# Minibinder mutants against an Oscillibacter helix-turn-helix transcriptional regulator

Target sequence: MSAFSENLKTCRKRLHESQEVVAVHCGMSSMSYRRYESGEREPPLRKLCILADYYGVTLDQLAGRDPLPFGEDE

Starting binder, 90 residues: MRVTERDRETFRKAVELALEDLKKYYSEEELEKVRRFFMEHADEVIRFMKLEAFARFIEFAKKKGGSFGINTLVAAEVYDVASDYFLAAQ

A model of the two together, with the target as the first chain:
């Protein structure tokens, strides 16, 4: 599982949302989103930007080049 | 929105890649029905992909897909995977 896949899951769980709910909000199929989270597929840049905007994080944070902005201890 | 011949060529390749990727999940018969539906409505599906209008594609598939015998959920998966390939090639 890549850093990207793990970061998607972390962001979604922080929102307490199902994969289906995120997929609906981001305009993609639940299976596609599930495959992004499992690492089976990566989205194109445009969908990556949609996910970053939805979760309120940067592309660098999603990709694992920067830490997610969710604080130190928690 | 204009659909060019380059768009149609890109679309055909993207659909074939998506169908191949999804063979392990769906029967050949179901995927063939979706292929026919996409090719019959190629320009409209291309417009949905360019606009990133997933919800509009779903409404279109529910409305037009019955005569092709497609399952809308399968069509949604093929659309979304093909859209990834199509947009990557733009």
């Amino acid at each position: 599982m890549s850093a990207f896949s793990e970061n998607l899951k972390t962001c979604r769980k922080r929102l307490h949302e199902s994969q289906e709910v995120v997929a609906v909000h981001c305009g993609m199929s639940s299976m596609s989103y599930r495959r992004y989270e499992s690492g089976e597929r990566e989205p194109p840049l445009r969908k990556l930007c949609i996910l970053a905007d939805y979760y309120g994080v940067t592309l660098d944070q999603l990709a694992g080049r920067d830490p997610l902005p969710f604080g130190e201890d928690e | 929105m204009r659909v060019t011949e380059r768009d149609r060529e890109t679309f055909r390749k993207a659909v074939e890649l998506a169908l191949e990727d999804l063979k392990k999940y769906y029967s050949e018969e179901e995927l063939e029905k979706v292929r026919r539906f996409f090719m019959e409505h190629a320009d409209e599906v291309i417009r949905f992909m360019k606009l990133e209008a997933f919800a509009r594609f779903i409404e279109f598939a529910k409305k037009k897909g019955g005569s092709f015998g497609i399952n809308t959920l399968v069509a949604a998966e093929v659309y979304d995977v093909a859209s990834d390939y199509f947009l990557a090639a733009q």

The site on the regulator comprised a loop at G27, M28 and S29, the following helix bearing M31, S32, R35 and Y36, a loop with E40, R41 and P44, and the helical R46 and K47. It was rich in positive charge. The binder met it mainly through helices 1 and 4, along with E52 in a loop and F54 in helix 3.

All structures and binding outcomes here were computed, not measured. Each mutant was compared with its parent, the best design up to that point.

## The loop facing target R46

The model suggested that F38L+E52F raised affinity. Binder position 38, in helix 2, had no stable target contact with either side chain. In the loop, F52 lay against target R46, as E52 had. An aromatic ring can stack on arginine, but the unchanged contacts did not explain the gain. This mutant became the parent.

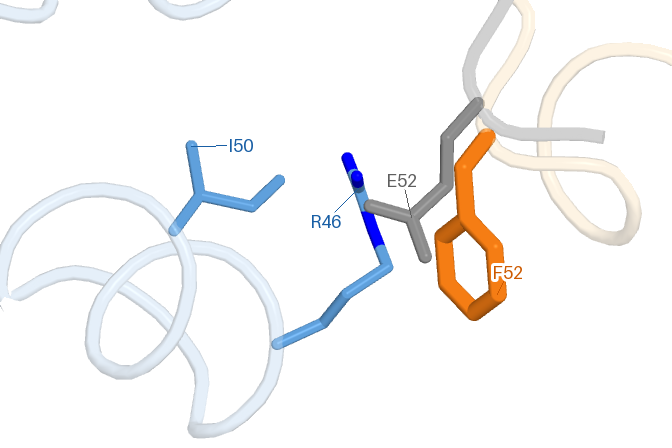
E52F beside target R46 and I50, with the old side chain in gray, the new one in orange and target residues in blue. Dashes in these pictures mark polar contacts in a single prediction; the text goes by what most predictions agree on, which may be fewer bonds.

## Helix 1 and the surface around target M31

The K24Q+Y25L mutant was predicted to bind more weakly than the parent. In binder helix 1, K24 had formed a salt bridge with target E40, and Y25 had hydrogen-bonded to it. L25 still touched target M31 but had no hydroxyl to offer, and Q24 made no lasting contact. Losing these links to E40 probably caused the drop.

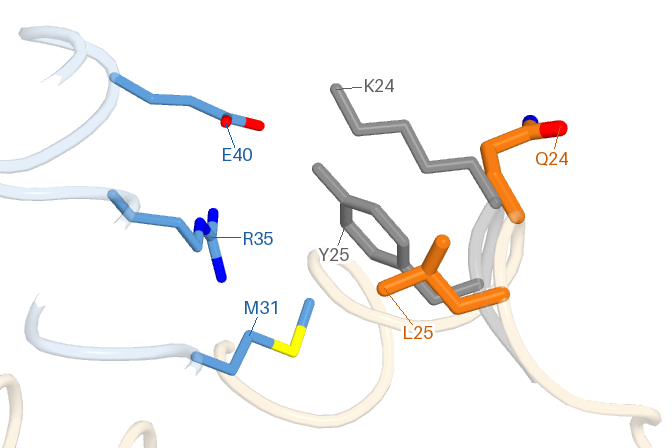
K24Q and Y25L near target M31, R35 and E40.

D21R+E77I was flagged as probably far looser than the parent. Binder D21 had paired with target R35 and R41, while E77 in helix 4 had hydrogen-bonded to target S29 and S32 and rested on M31. The mutant could not be placed reliably. It plausibly suffered from pointing an arginine at other arginines and from isoleucine's inability to make those hydrogen bonds.

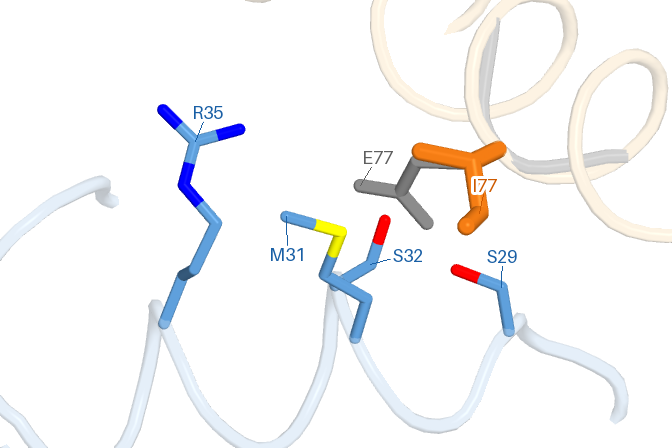
E77I overlaid on the parent's pose, with target S29, M31, S32 and R35.

Per the model, D21A+L22R sharply lowered affinity, and no dependable complex emerged. Alanine could not replace the salt bridges from binder D21 to target R35 and R41. Binder L22 had covered target M31, so arginine there likely brought unwelcome charge to a hydrophobic contact.

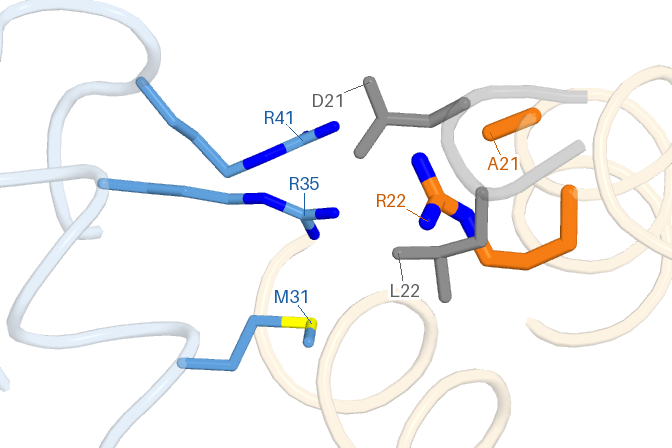
D21A and L22R near target M31, R35 and R41.

## The binder's loops and neighbouring helices

Built on the same parent, Y26G+F52E was predicted to be much weaker, with no trustworthy bound structure. Binder Y26 had only grazed target M31, and F52 had leaned on target R46. These modest contacts did not account for so large a loss. Glycine may have loosened its loop, but that mutation was not tested alone.

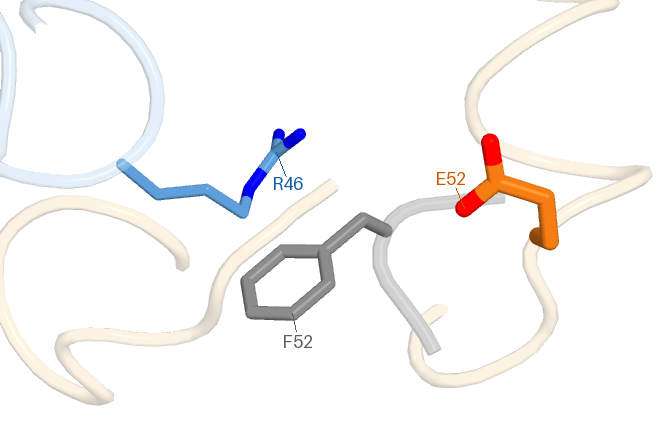
F52E superimposed on the parent's pose beside target R46.

F54M+E77A registered as probably far looser. Binder F54 had spanned target G27, M28 and S29, whereas M54 reached only G27 and M28. A77 still touched target M31 but lost the hydrogen bonds to S29 and S32. Elsewhere, binder Y25 gained packing against target R35 and E40, and binder Y26 against M31, while binder L22 left M31 and D80 left M28. The new packing apparently could not offset a poorer hold around target S29.

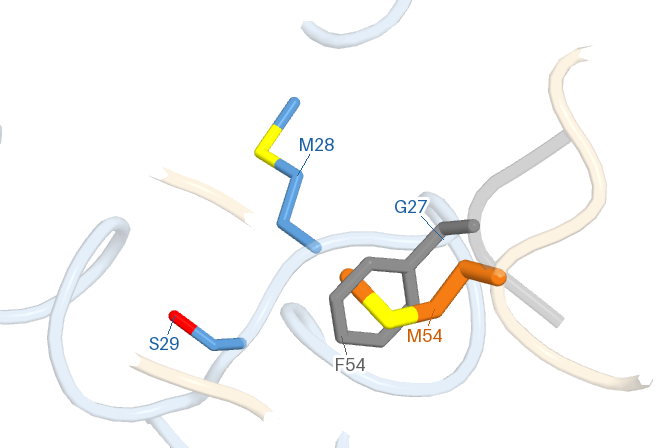
F54M against target G27, M28 and S29.

In the model, D21S+Y25I greatly reduced affinity and left the binding position uncertain. Serine lacked the charge that binder D21 had offered target R35 and R41, and isoleucine lacked the hydroxyl suited to target E40. Together they probably stripped helix 1 of much of its polar attachment.

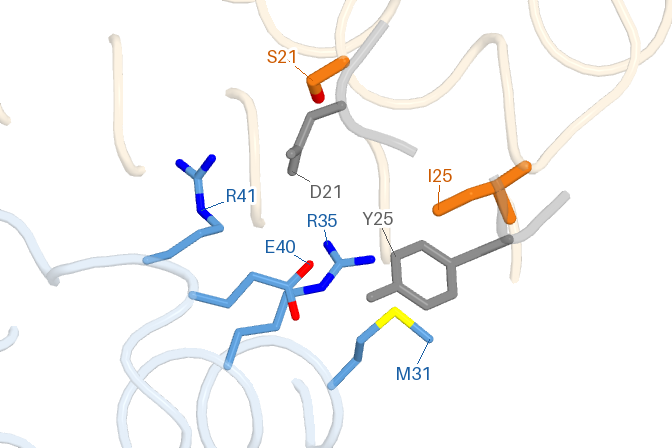
D21S and Y25I near target M31, R35, E40 and R41.

## Helix 4 and the target's basic residues

The D80F+D84W mutant was computed to bind far more weakly and had no reliable pose. Binder D80 had hydrogen-bonded to target S29 and S32 and formed a salt bridge with K47. Binder D84 had hydrogen-bonded to target Y36 and paired with R41 and K47. Large, uncharged rings could not reproduce this network and may also have crowded it.

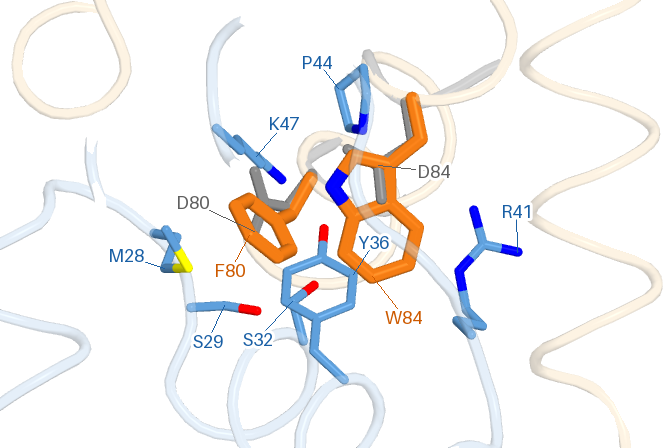
D80F and D84W laid onto the parent's pose among target M28, S29, S32, Y36, R41, P44 and K47.

F54V+D80G was marked as likely much looser, and the model could not settle on a complex. Both original residues had gripped the target loop around M28 and S29. Valine offered less surface than phenylalanine, while glycine removed the carboxylate serving target S29, S32 and K47 and may have destabilized helix 4.

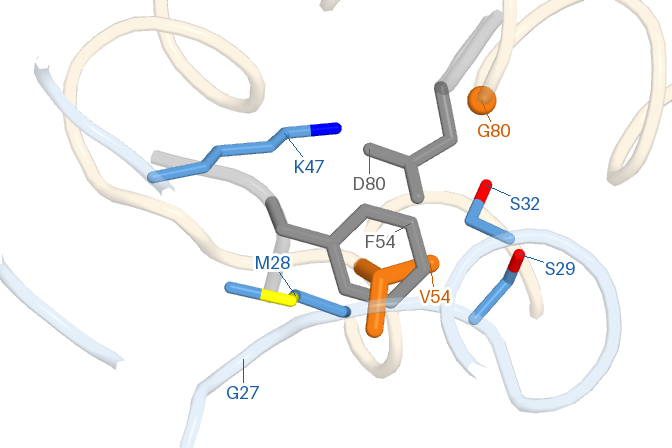
F54V and D80G near target G27, M28, S29, S32 and K47.

The prediction for D21P+F52Y was lower affinity. Binder P21 only brushed target R35, and the salt bridges to R35 and R41 were gone. Y52 stayed against target R46, as F52 had. The lost charge, or proline's strain on helix 1, seemed the likelier cause, although the mutations were not separated.

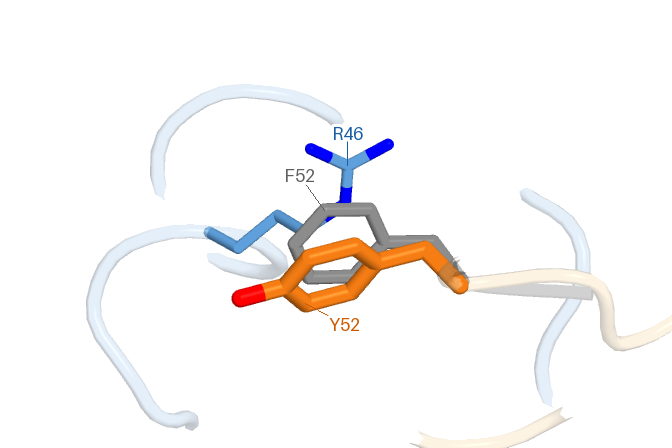
F52Y beside target R46.

The F52E+S67E mutant was predicted to be a much stronger binder than the parent. The restored E52 formed a salt bridge with target R46, where F52 had simply packed. Position 67 in helix 3 had no stable contact before or after. Binder D84 also gained a salt bridge to target R46, and binder Y25 and V81 settled against target R35 and R41, respectively. Binder D21 lost target R35, L22 lost M31, and K24 lost E40.

Extra negative charge plausibly suited this basic site. Still, E52 had lacked that salt bridge in the starting design and had fared badly alongside Y26G, so it could not take sole credit. This mutant became the parent, retaining F38L.

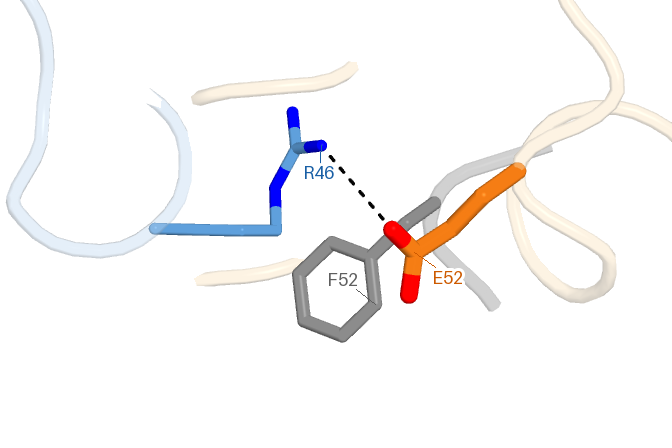
F52E beside target R46.

E77R+S83D was flagged as probably far looser than the new parent, with no convincing placement. In that parent, binder E77 lay against target M31 and R35 and formed a salt bridge with R35, so arginine likely turned attraction into repulsion. Binder S83 had only skimmed target R46, and an acid there did not rescue the pair.

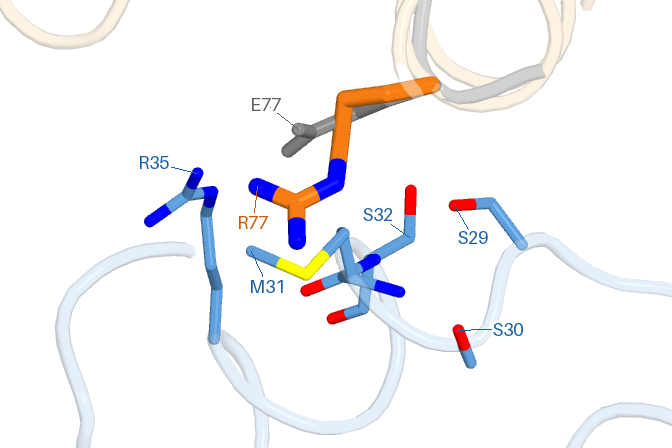
E77R overlaid on the parent's pose, with target S29, S30, M31, S32 and R35.

## The rim and positions beyond the site

According to the model, Y26V+Y85R left affinity about unchanged. Binder Y26 gave up a hydrogen bond to target R35 and Y85 a faint contact with target R41, and neither replacement engaged the target steadily. Binder D21 switched from target R41 to R35. Binder Y25 and E52 gained packing on target M31 and R46, while D80 and L87 lost theirs on M28 and R46. These shifts may have cancelled out, and the parent was kept.

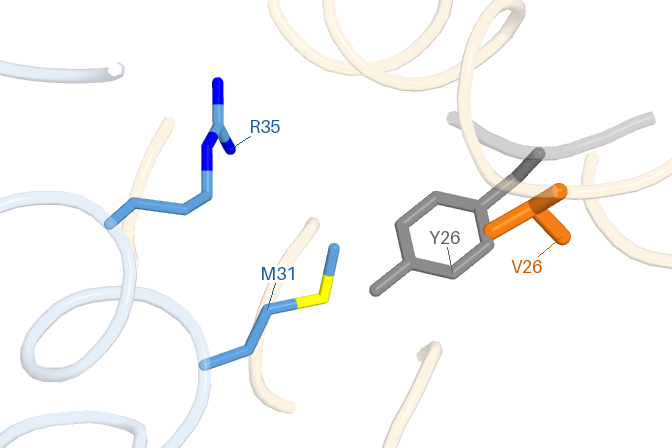
Y26V near target M31 and R35.

The E9K+T72L mutant was the stronger predicted binder when set against the parent. Neither position 9 in helix 1 nor position 72 in helix 4 held a lasting target contact, before or after, so contacts did not explain the gain. Leucine favors helices more than threonine does, which made an effect on the binder's own fold conceivable. Both mutations were carried forward.

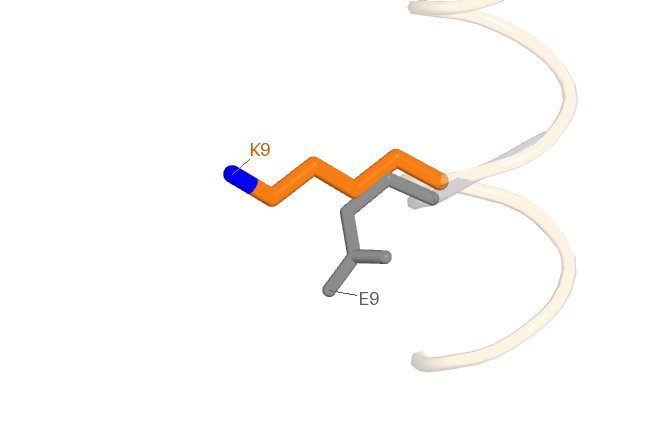
E9K, with no target residue near enough to be drawn.

## Aromatic and acidic contacts from target G27 to K47

Y25K+H41Y came out as probably far looser, without a credible bound arrangement. Binder Y25 had rested on target R35 and E40 and hydrogen-bonded to E40. Lysine could in principle pair with E40, but it removed the ring and put positive charge near R35. Binder H41 in helix 2 had no regular target contact, making Y25K the likelier cause.

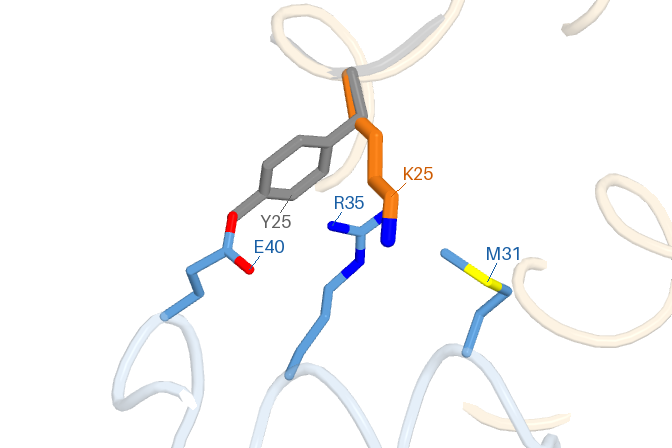
Y25K superimposed on the parent's pose near target M31, R35 and E40.

Per the model, Y25K+F54L cut affinity steeply, and the pose was again unresolved. Besides losing the tyrosine, the binder lost the flat ring covering target G27, M28 and S29. Because the previous mutant shared Y25K and its outcome, the cost of leucine itself remained unknown.

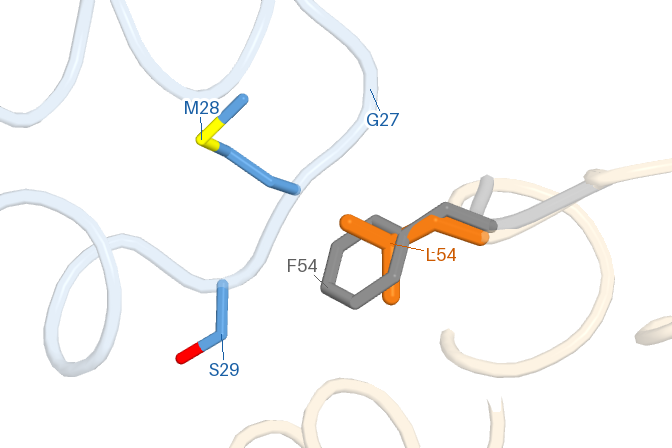
F54L laid onto the parent's pose against target G27, M28 and S29.

The E77L+D80E mutant was expected to bind far more weakly than the parent and could not be positioned with confidence. Leucine removed the charge that binder E77 had paired with target R35. Glutamate kept the charge of binder D80, but its extra length may have spoiled the fit to the target's S29 backbone, S32 and K47. Either mutation could have been responsible.

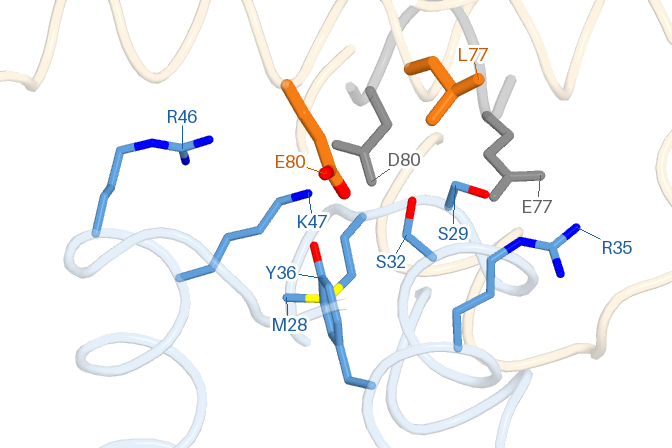
E77L and D80E overlaid on the parent's pose, with target M28, S29, S32, R35, Y36, R46 and K47.

## The whole interface

The best design was the starting binder with E9K+F38L+S67E+T72L, position 52 having returned to glutamate. Its modelled interface was confident, and it was predicted to bind far better than the start. None of the four altered residues touched the target steadily, so their effect was presumably indirect.

Final sequence: MRVTERDRKTFRKAVELALEDLKKYYSEEELEKVRRFLMEHADEVIRFMKLEAFARFIEFAKKKGGEFGINLLVAAEVYDVASDYFLAAQ

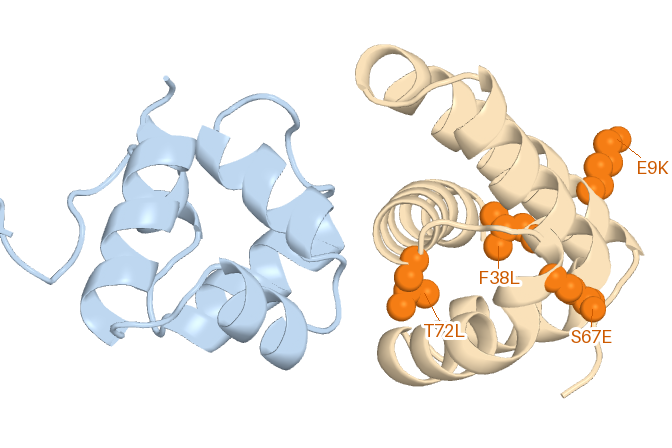
The final complex, with the target in pale blue, the binder in pale orange and side chains that differ from the start as orange spheres.

The predictions favored an acidic binder face matched to the target's basic residues: binder D21 with target R41, E52 with R46, E77 with R35, D80 with K47, and D84 with R46 and K47. Binder D80 also hydrogen-bonded to the target's S29 backbone and S32. They also favored keeping two aromatics, binder Y25 against target R35 and E40, and binder F54 across the target loop from G27 to S29. Binder V81 and L87 added nonpolar packing against target R41 and R46, whereas the hydrogen bond from binder Y26 appeared dispensable.

Because mutations came in pairs, individual preferences remained inferences. The predictions argued against neutralizing or reversing the acids at binder positions 21, 77, 80 and 84, replacing the rings at 25 and 54, adding positive charge near target M31 and R35, and putting glycine or proline at the interface.